# Side-chain swaps in a minibinder against RNA polymerase sigma-70

The target is RNA polymerase subunit sigma-70 from Bacteroidota.

Target sequence: MSIALAYTVPGQTNELQELIYGCMRNQRSAQEKLYHLFYPRMMGVVKRYIDHAEQAEEVLNNGFLRAFQKIDQYTFQGSFEGWLRKIVFHAVSDYVKQNARYNEKIMLVEKDQYIEKDHADRLYYAQLLEMVQSLPGATRSVFNMYVMEGYSHREIGKMLGISEGTSKWHLSEGRRILKDKIEKLQLHLKK

Starting binder: HRRRHRGGTAEDIEEERRERVLRRQLERMLAVLREALATGELGGLTADEDRQVIKILESLLELMQ

Backbone model:
């Protein structure tokens, strides 16, 4: 207790580091504060993969639970947010893998419904985010993992239980679908 | 403006034209999003959303060469 931890992580405040130590000591107040501090950013990650608000919340809360159970494994060798994001993402990938088999036959129907919901006169940049959310199940996951998170196809294959080649196919398919949607959007915007 | 006809069908030429039009549109969209980040005038996007769209557009442009 008397030895101050000498760990420093660029861009991390002393207040955050004290919350982390409180979580390592299993202090509930520290856990609640850390949860609320990171909730918006972690929910942003989860919502890339999971549409339904109740399921997204459940997966996020499972991710935080895992993080609190594993917090002694955080070695201060990188940002806490990066470490937490990895754990939350693994909860997401487990959910996606578990549900991939059940959703294979219906993903095109769900895609069409999402496209129609959000074509309002907002900036078409927000529409591009919606187009990614409308990609078919596994294609959506691979696209986000590769493009947004920067995982390699090998890493994606391990996380999702698919081959590296299948991961590459999903990325190519996602790019093709988005290209087609953007072309159709351009046609609707011209007079 | 190109005079070469290698590859050589009217469909190929029209497809190349459509690809050029789409590439220019994606490039204009990128410029807008990068400017929005620089000025902070994000037009209803969070900064994180703006960066996400930038990554999407960059990925598509990589495909189109």
């Amino acid at each position: 207790m008397s030895i101050a931890l000498a760990y420093t992580v660029p861009g991390q405040t002393n207040e955050l580091q004290e919350l982390i130590y409180g979580c390592m000591r299993n202090q509930r107040s520290a856990q609640e504060k850390l949860y609320h501090l990171f909730y918006p950013r972690m929910m942003g990650v989860v919502k890339r993969y999971i549409d339904h608000a109740e399921q997204a919340e459940e997966v996020l809360n499972n991710g935080f639970l895992r993080a609190f159970q594993k917090i002694d494994q955080y070695t201060f060798q990188g940002s806490f947010e990066g470490w937490l994001r990895k754990i939350v993402f693994h909860a997401v990938s487990d959910y996606v893998k578990q549900n991939a088999r059940y959703n294979e036959k219906i993903m095109l129907v769900e895609k069409d419904q999402y496209i129609e919901k959000d074509h309002a006169d907002r900036l078409y940049y927000a529409q591009l985010l919606e187009m990614v959310q409308s990609l078919p199940g596994a294609t959506r996951s691979v696209f986000n993992m590769y493009v947004m998170e920067g995982y390699s196809h090998r890493e994606i294959g391990k996380m999702l239980g698919i081959s590296e080649g299948t991961s590459k196919w999903h990325l190519s398919e996602g790019r093709r679908i988005l290209k087609d949607k953007i072309e159709k959007l351009q046609l609707h915007l011209k007079k | 403006h190109r005079r070469r006809h290698r590859g050589g069908t009217a469909e190929d030429i029209e497809e190349e034209r459509r690809e050029r039009v789409l590439r220019r549109q994606l490039e204009r969209m990128l410029a807008v999003l990068r400017e929005a980040l620089a000025t902070g005038e994000l037009g209803g996007l969070t900064a994180d959303e703006d960066r996400q769209v930038i990554k999407i557009l960059e990925s598509l442009l990589e495909l189109m060469q």

Every structure and effect here comes from a computed model of the interface, and none has been confirmed by experiment.

## The two helices and the patch around target F143

The first mutant combines E19Q, L33A, L45K and I56H. On binder helix 1, E19 forms a salt bridge with target K179 and L33 rests on target Y125. Loop residue L45 meets target A126, and I56 on helix 2 sits against target V132, F143 and M148. The mutant is a poorer predicted binder, so the start remains the working design. No reliable bound arrangement emerges. Losing a charge pair and hydrophobic contact could both matter, but their effects cannot be separated.

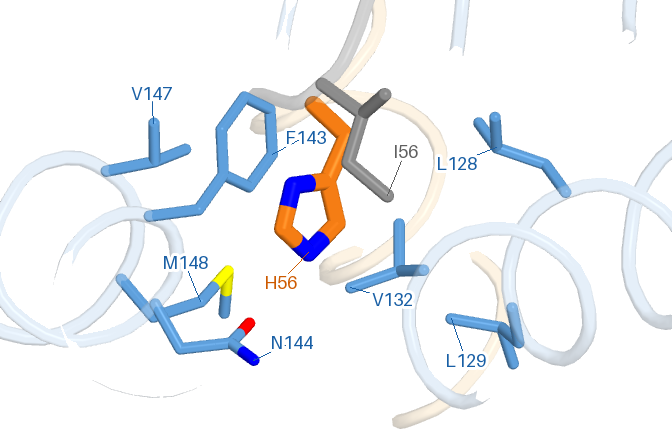
Binder swap I56H near target V132, F143 and M148, with the old side chain gray, the new one orange and target residues blue. The close-ups each come from a single predicted structure, whose polar contacts are dashed; only those that persist from model to model count as bonds in the text.

Next come Q25R, I56T, S59A and E62I. Besides changing I56, these replace Q25, which hydrogen bonds to target Y124 and touches target Q186, and S59 and E62, which hold target R175 by a hydrogen bond and a salt bridge. The set comes out behind in the prediction, with its placement uncertain. Alanine and isoleucine cannot make those side-chain bonds and threonine is more polar than isoleucine, all plausible costs.

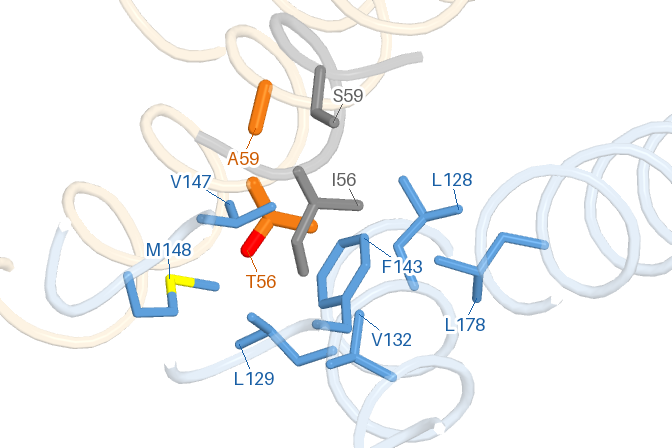
Binder swaps I56T and S59A beside target V132, F143, V147 and M148.

V32D puts an acid on helix 1, where valine leans on target Y125. Predicted affinity is higher, and the swap joins the working design. D32 only grazes target Y124 and Y125, while binder L45 gains contact with target Y125 and binder Q25 loses its hydrogen bond. These shifts do not clearly explain the gain.

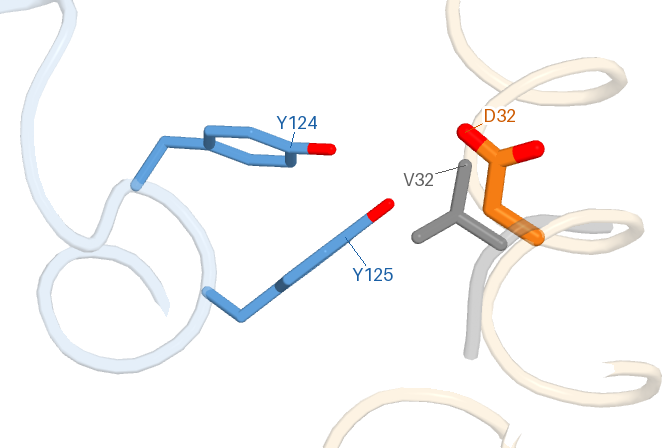
Binder swap V32D next to target Y124 and Y125.

R18L, M29L, L33V and I56T arrive together. R18 skims target E183, M29 lies on target Y124 and Y125, L33 also meets that Y125, and I56 covers the patch at target F143. The combination is computed to be strongly unfavorable and has no dependable docking. I56T, shared with an earlier losing mutant, is a suspect, though neither mutant isolates it.

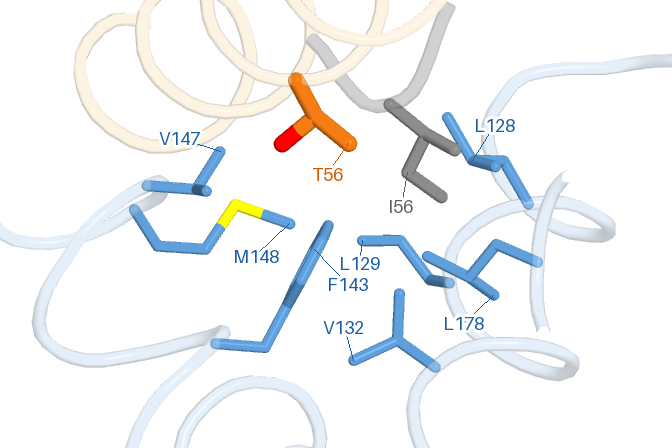
Binder swap I56T among target V132, F143 and M148.

## The hydrophobic face and its rim

L60H changes a helix 2 leucine that lies against target R175 and L178. It is expected to hurt. The histidine contacts target K179 and I182 instead, suggesting that a flat, polar ring fits poorly where leucine sits.

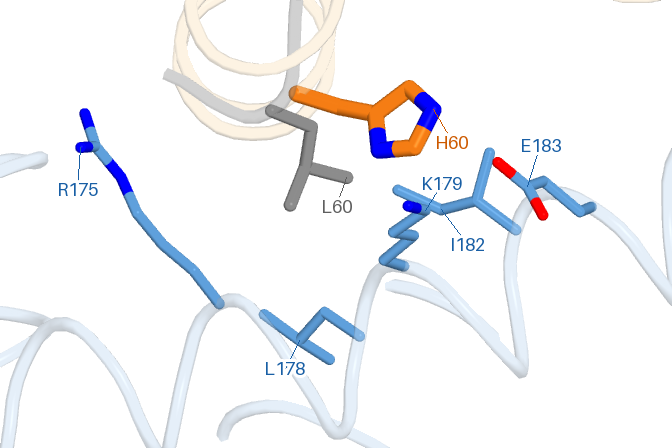
Binder swap L60H with target R175, L178, K179 and I182.

L26F enlarges the helix 1 residue touching target I182. Predicted affinity is about the same, and the working design keeps leucine. Phenylalanine reaches the same partner, so there seems to be room for a ring but little reward for it.

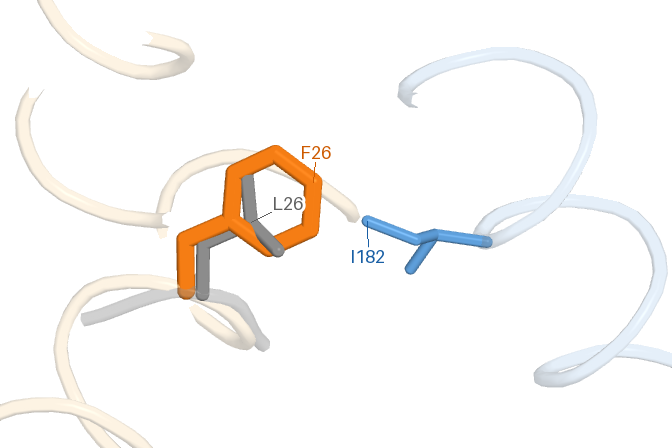
Binder swap L26F beside target I182.

L33Q puts an amide where leucine meets target Y125. The prediction comes out level, and the swap is not kept. Glutamine still lies on the tyrosine, although binder L45 loses its contact there. Position 33 apparently does not need a fully hydrophobic side chain.

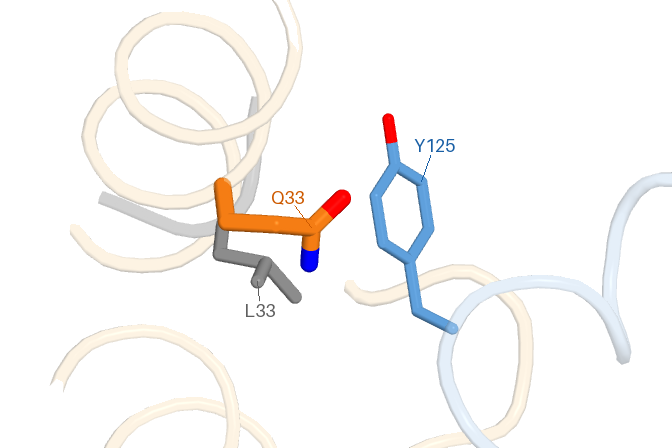
Binder swap L33Q beside target Y125.

I56A trims the side chain that covers target V132, F143 and M148. This is a much poorer predicted binder, with no convincing bound arrangement. Here position 56 is tested alone, and the likely reading is that a methyl group cannot bury this greasy patch as isoleucine does.

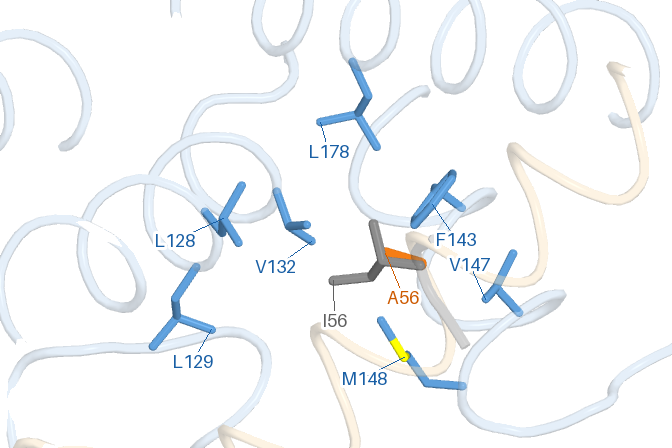
Binder swap I56A among target V132, F143 and M148.

S59I replaces the serine that touches target V147 and hydrogen bonds to target R175. The swap is computed to be unfavorable. Isoleucine contacts target F143, V147 and R175, but the hydrogen bond goes, as does binder E62's salt bridge to that arginine. The added hydrophobic contact probably fails to repay the lost polar bonds.

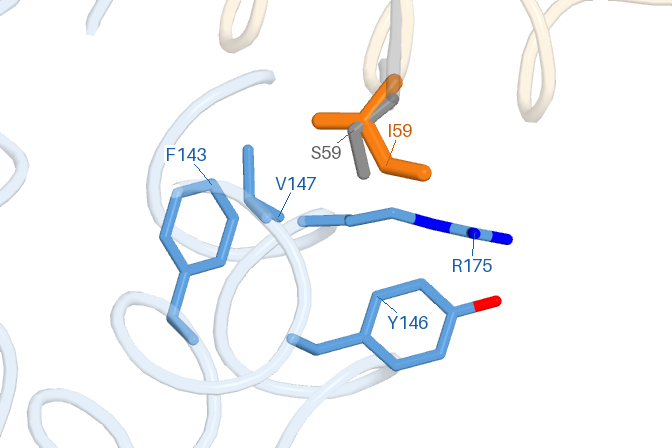
Binder swap S59I with target F143, V147 and R175.

Another mutant carries R17E, R51E, Q52Y and S59A. Neither binder arginine has a lasting target contact, Q52 rests on target M148, and S59 meets target V147 and R175. Predicted affinity is lower. Y52 reaches target R48, L129 and M148 and hydrogen bonds to target N144, and binder L22 picks up target I182, while A59 keeps only target V147. The missing serine hydroxyl or the charge reversals may outweigh the new contacts.

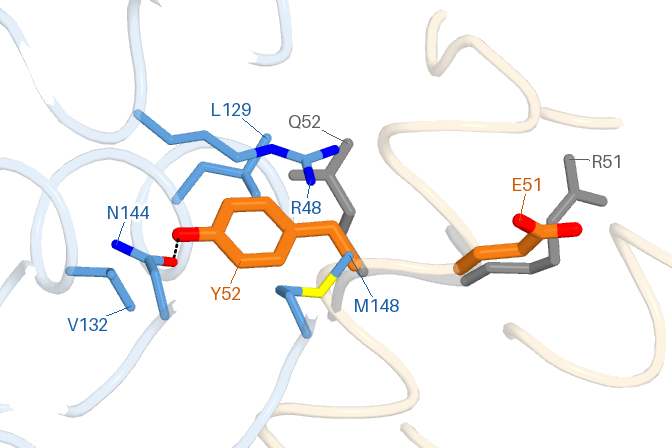
Binder swaps Q52Y and R51E, shown with target R48, L129, N144 and M148.

L60R brings a long, positive side chain to the leucine site on target R175 and L178. It comes out behind in the prediction. Arginine moves to target K179 and I182 and forms a salt bridge with target E183. Elsewhere some packing is gained, but binder E19 loses its salt bridge and binder K55 its hydrogen bond to the backbone of target M148. As with histidine, leaving target L178 may be the main cost.

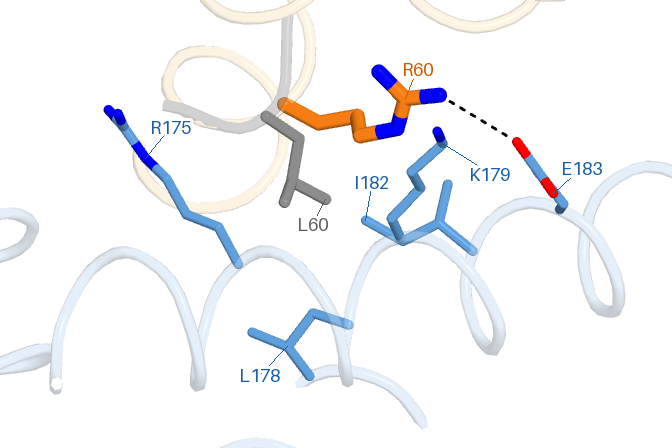
Binder swap L60R with target L178, K179, I182 and E183.

L57K alters a helix 2 leucine that only brushes target L128 in the working design. Predicted affinity is far lower, and the binder cannot be placed reliably. So light a contact hardly explains this. The lysine may bury a charge near the target or disturb packing between the binder's own helices.

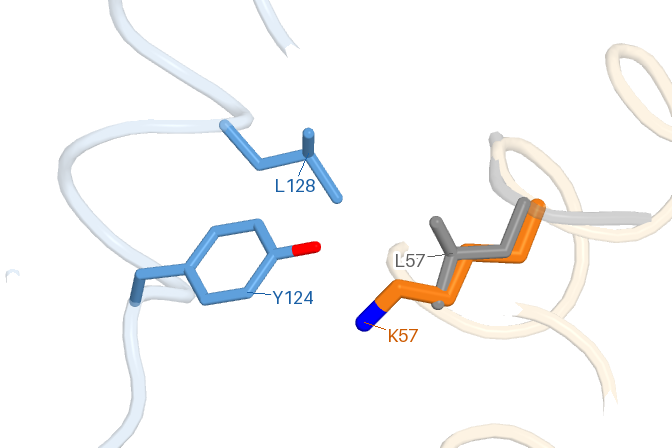
Binder swap L57K near target Y124 and L128.

## Along the target helix bearing R175 and K179

L22V shortens a helix 1 residue lying on target K179 and E183. This is expected to hurt. Valine keeps only the contact with target E183, so reach probably matters, and valine's lower helix propensity may contribute.

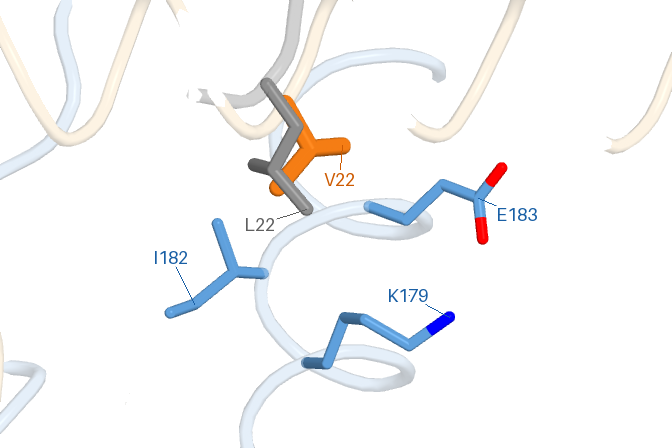
Binder swap L22V with target K179, I182 and E183.

V21E, L26F, L57E and S59D are tried as a group. V21 has no regular partner, L26 touches target I182, L57 brushes target L128, and S59 meets target V147 and R175. The mutant falls far behind in the prediction and has no trustworthy placement. Since L26F alone is neutral, suspicion falls on the acids, particularly another charge at binder position 57.

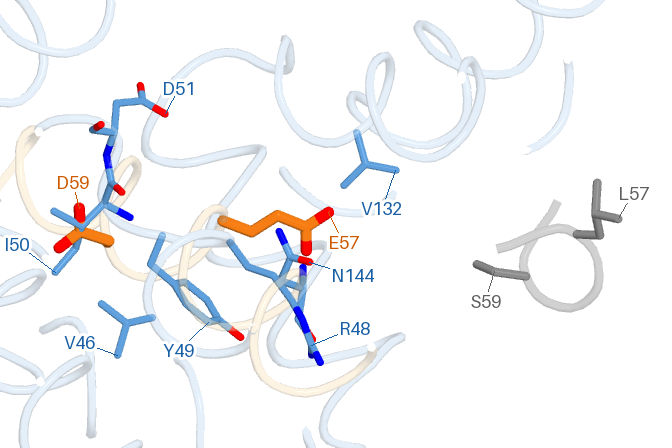
Binder swaps S59D and L57E, overlaid on the working design's pose, with target R48, Y49, V132 and N144.

L60F offers an aromatic ring in place of the leucine against target R175 and L178. It is a poorer predicted binder, and its docking is uncertain. Hydrophobicity alone seems insufficient here, with the site preferring leucine's size and shape.

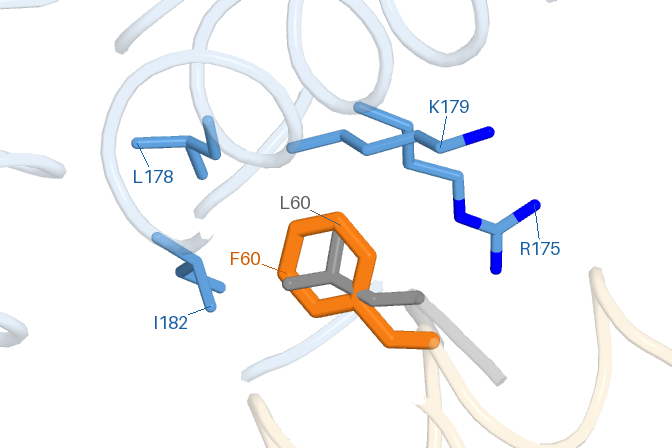
Binder swap L60F near target R175, L178, K179 and I182.

L63D changes a leucine near the end of helix 2 that rests on target R175. The swap is computed to be strongly favorable and enters the working design. Aspartate keeps that contact and forms salt bridges with target R175 and K179. Target K179 also gains contact with binder L60 and gives up its bridge to binder E19. An acid probably suits this spot because it answers positive charges that leucine cannot.

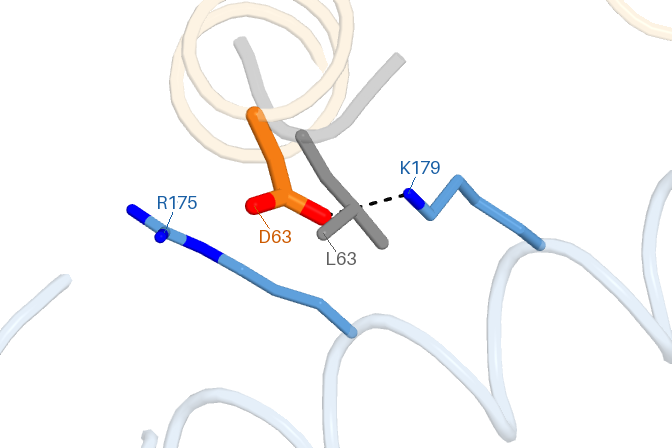
Binder swap L63D with target R175 and K179.

## Around target Y124 and Y125

D32P, L33F, G44S and L60D are applied to this updated design. In it, D32 hydrogen bonds to target Y125, L33 leans on the same tyrosine, loop residue G44 grazes target L123, and L60 lies on target R175, L178 and K179. The set is expected to hurt badly, and no clear bound arrangement appears. Proline may disrupt helix 1 and aspartate would strip hydrophobic contact from position 60, but neither is tested alone.

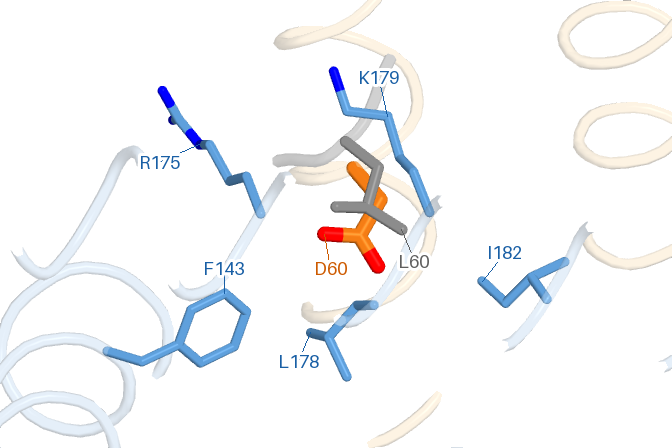
Binder swap L60D, overlaid on the working design's pose, with target R175, L178 and K179.

Q25H, M29R, L33A and D50M change both helices. Q25 touches target Q186, M29 covers target Y124, Y125 and L128, L33 meets target Y125, and D50 has no persistent partner. This mutant is a better predicted binder, and all its swaps are kept.

H25 lies against target Y124 and Q186 and hydrogen bonds to the former. R29 still covers both target tyrosines, and binder R29 and A33 make backbone hydrogen bonds to target Y125, which binder A33 and M50 also lie against. On the other hand, binder D32 loses its hydrogen bond, binder V53 leaves target L128, and R29 sits near the like charge of target K191. A closer fit around the tyrosines may explain the gain, but no single swap can claim it.

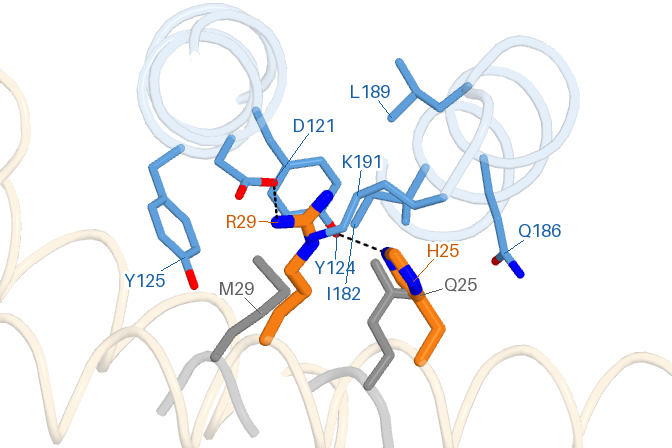
Binder swaps M29R and Q25H with target Y124, Y125, Q186 and K191.

## The whole interface

The best design carries Q25H, M29R, V32D, L33A, D50M and L63D. It is a far better predicted binder than the start, and its interface is modelled with confidence.

Final binder: HRRRHRGGTAEDIEEERRERVLRRHLERRLADAREALATGELGGLTADEMRQVIKILESLLEDMQ

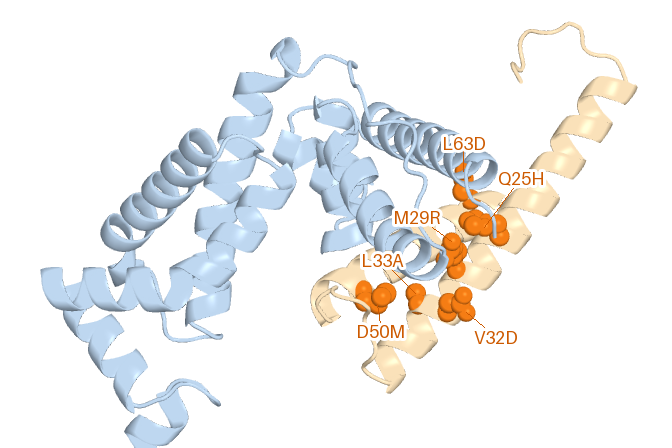
The final complex, with the target pale blue, the binder pale orange and side chains that differ from the start as orange spheres.

The predictions favor an aliphatic center on binder helix 2: I56 on target V132, F143 and M148, L57 beside target L128, and L60 against target L178. Next to it they favor polar partners for target R175 and K179, namely a small hydrogen-bonding S59, the retained E62 and especially an aspartate at 63.

On binder helix 1, they prefer leucine to valine at 22 and accept leucine or phenylalanine at 26. Around target Y124 and Y125, they favor aspartate over valine at binder position 32, and binder H25, R29, A33 and M50 as a group.

In the binder, the predictions argue against shrinking I56, charging L57, putting a bulky hydrophobe at 59, or replacing L60 with a ring or a charge. A new contact is worth pursuing only after checking which existing ones it displaces.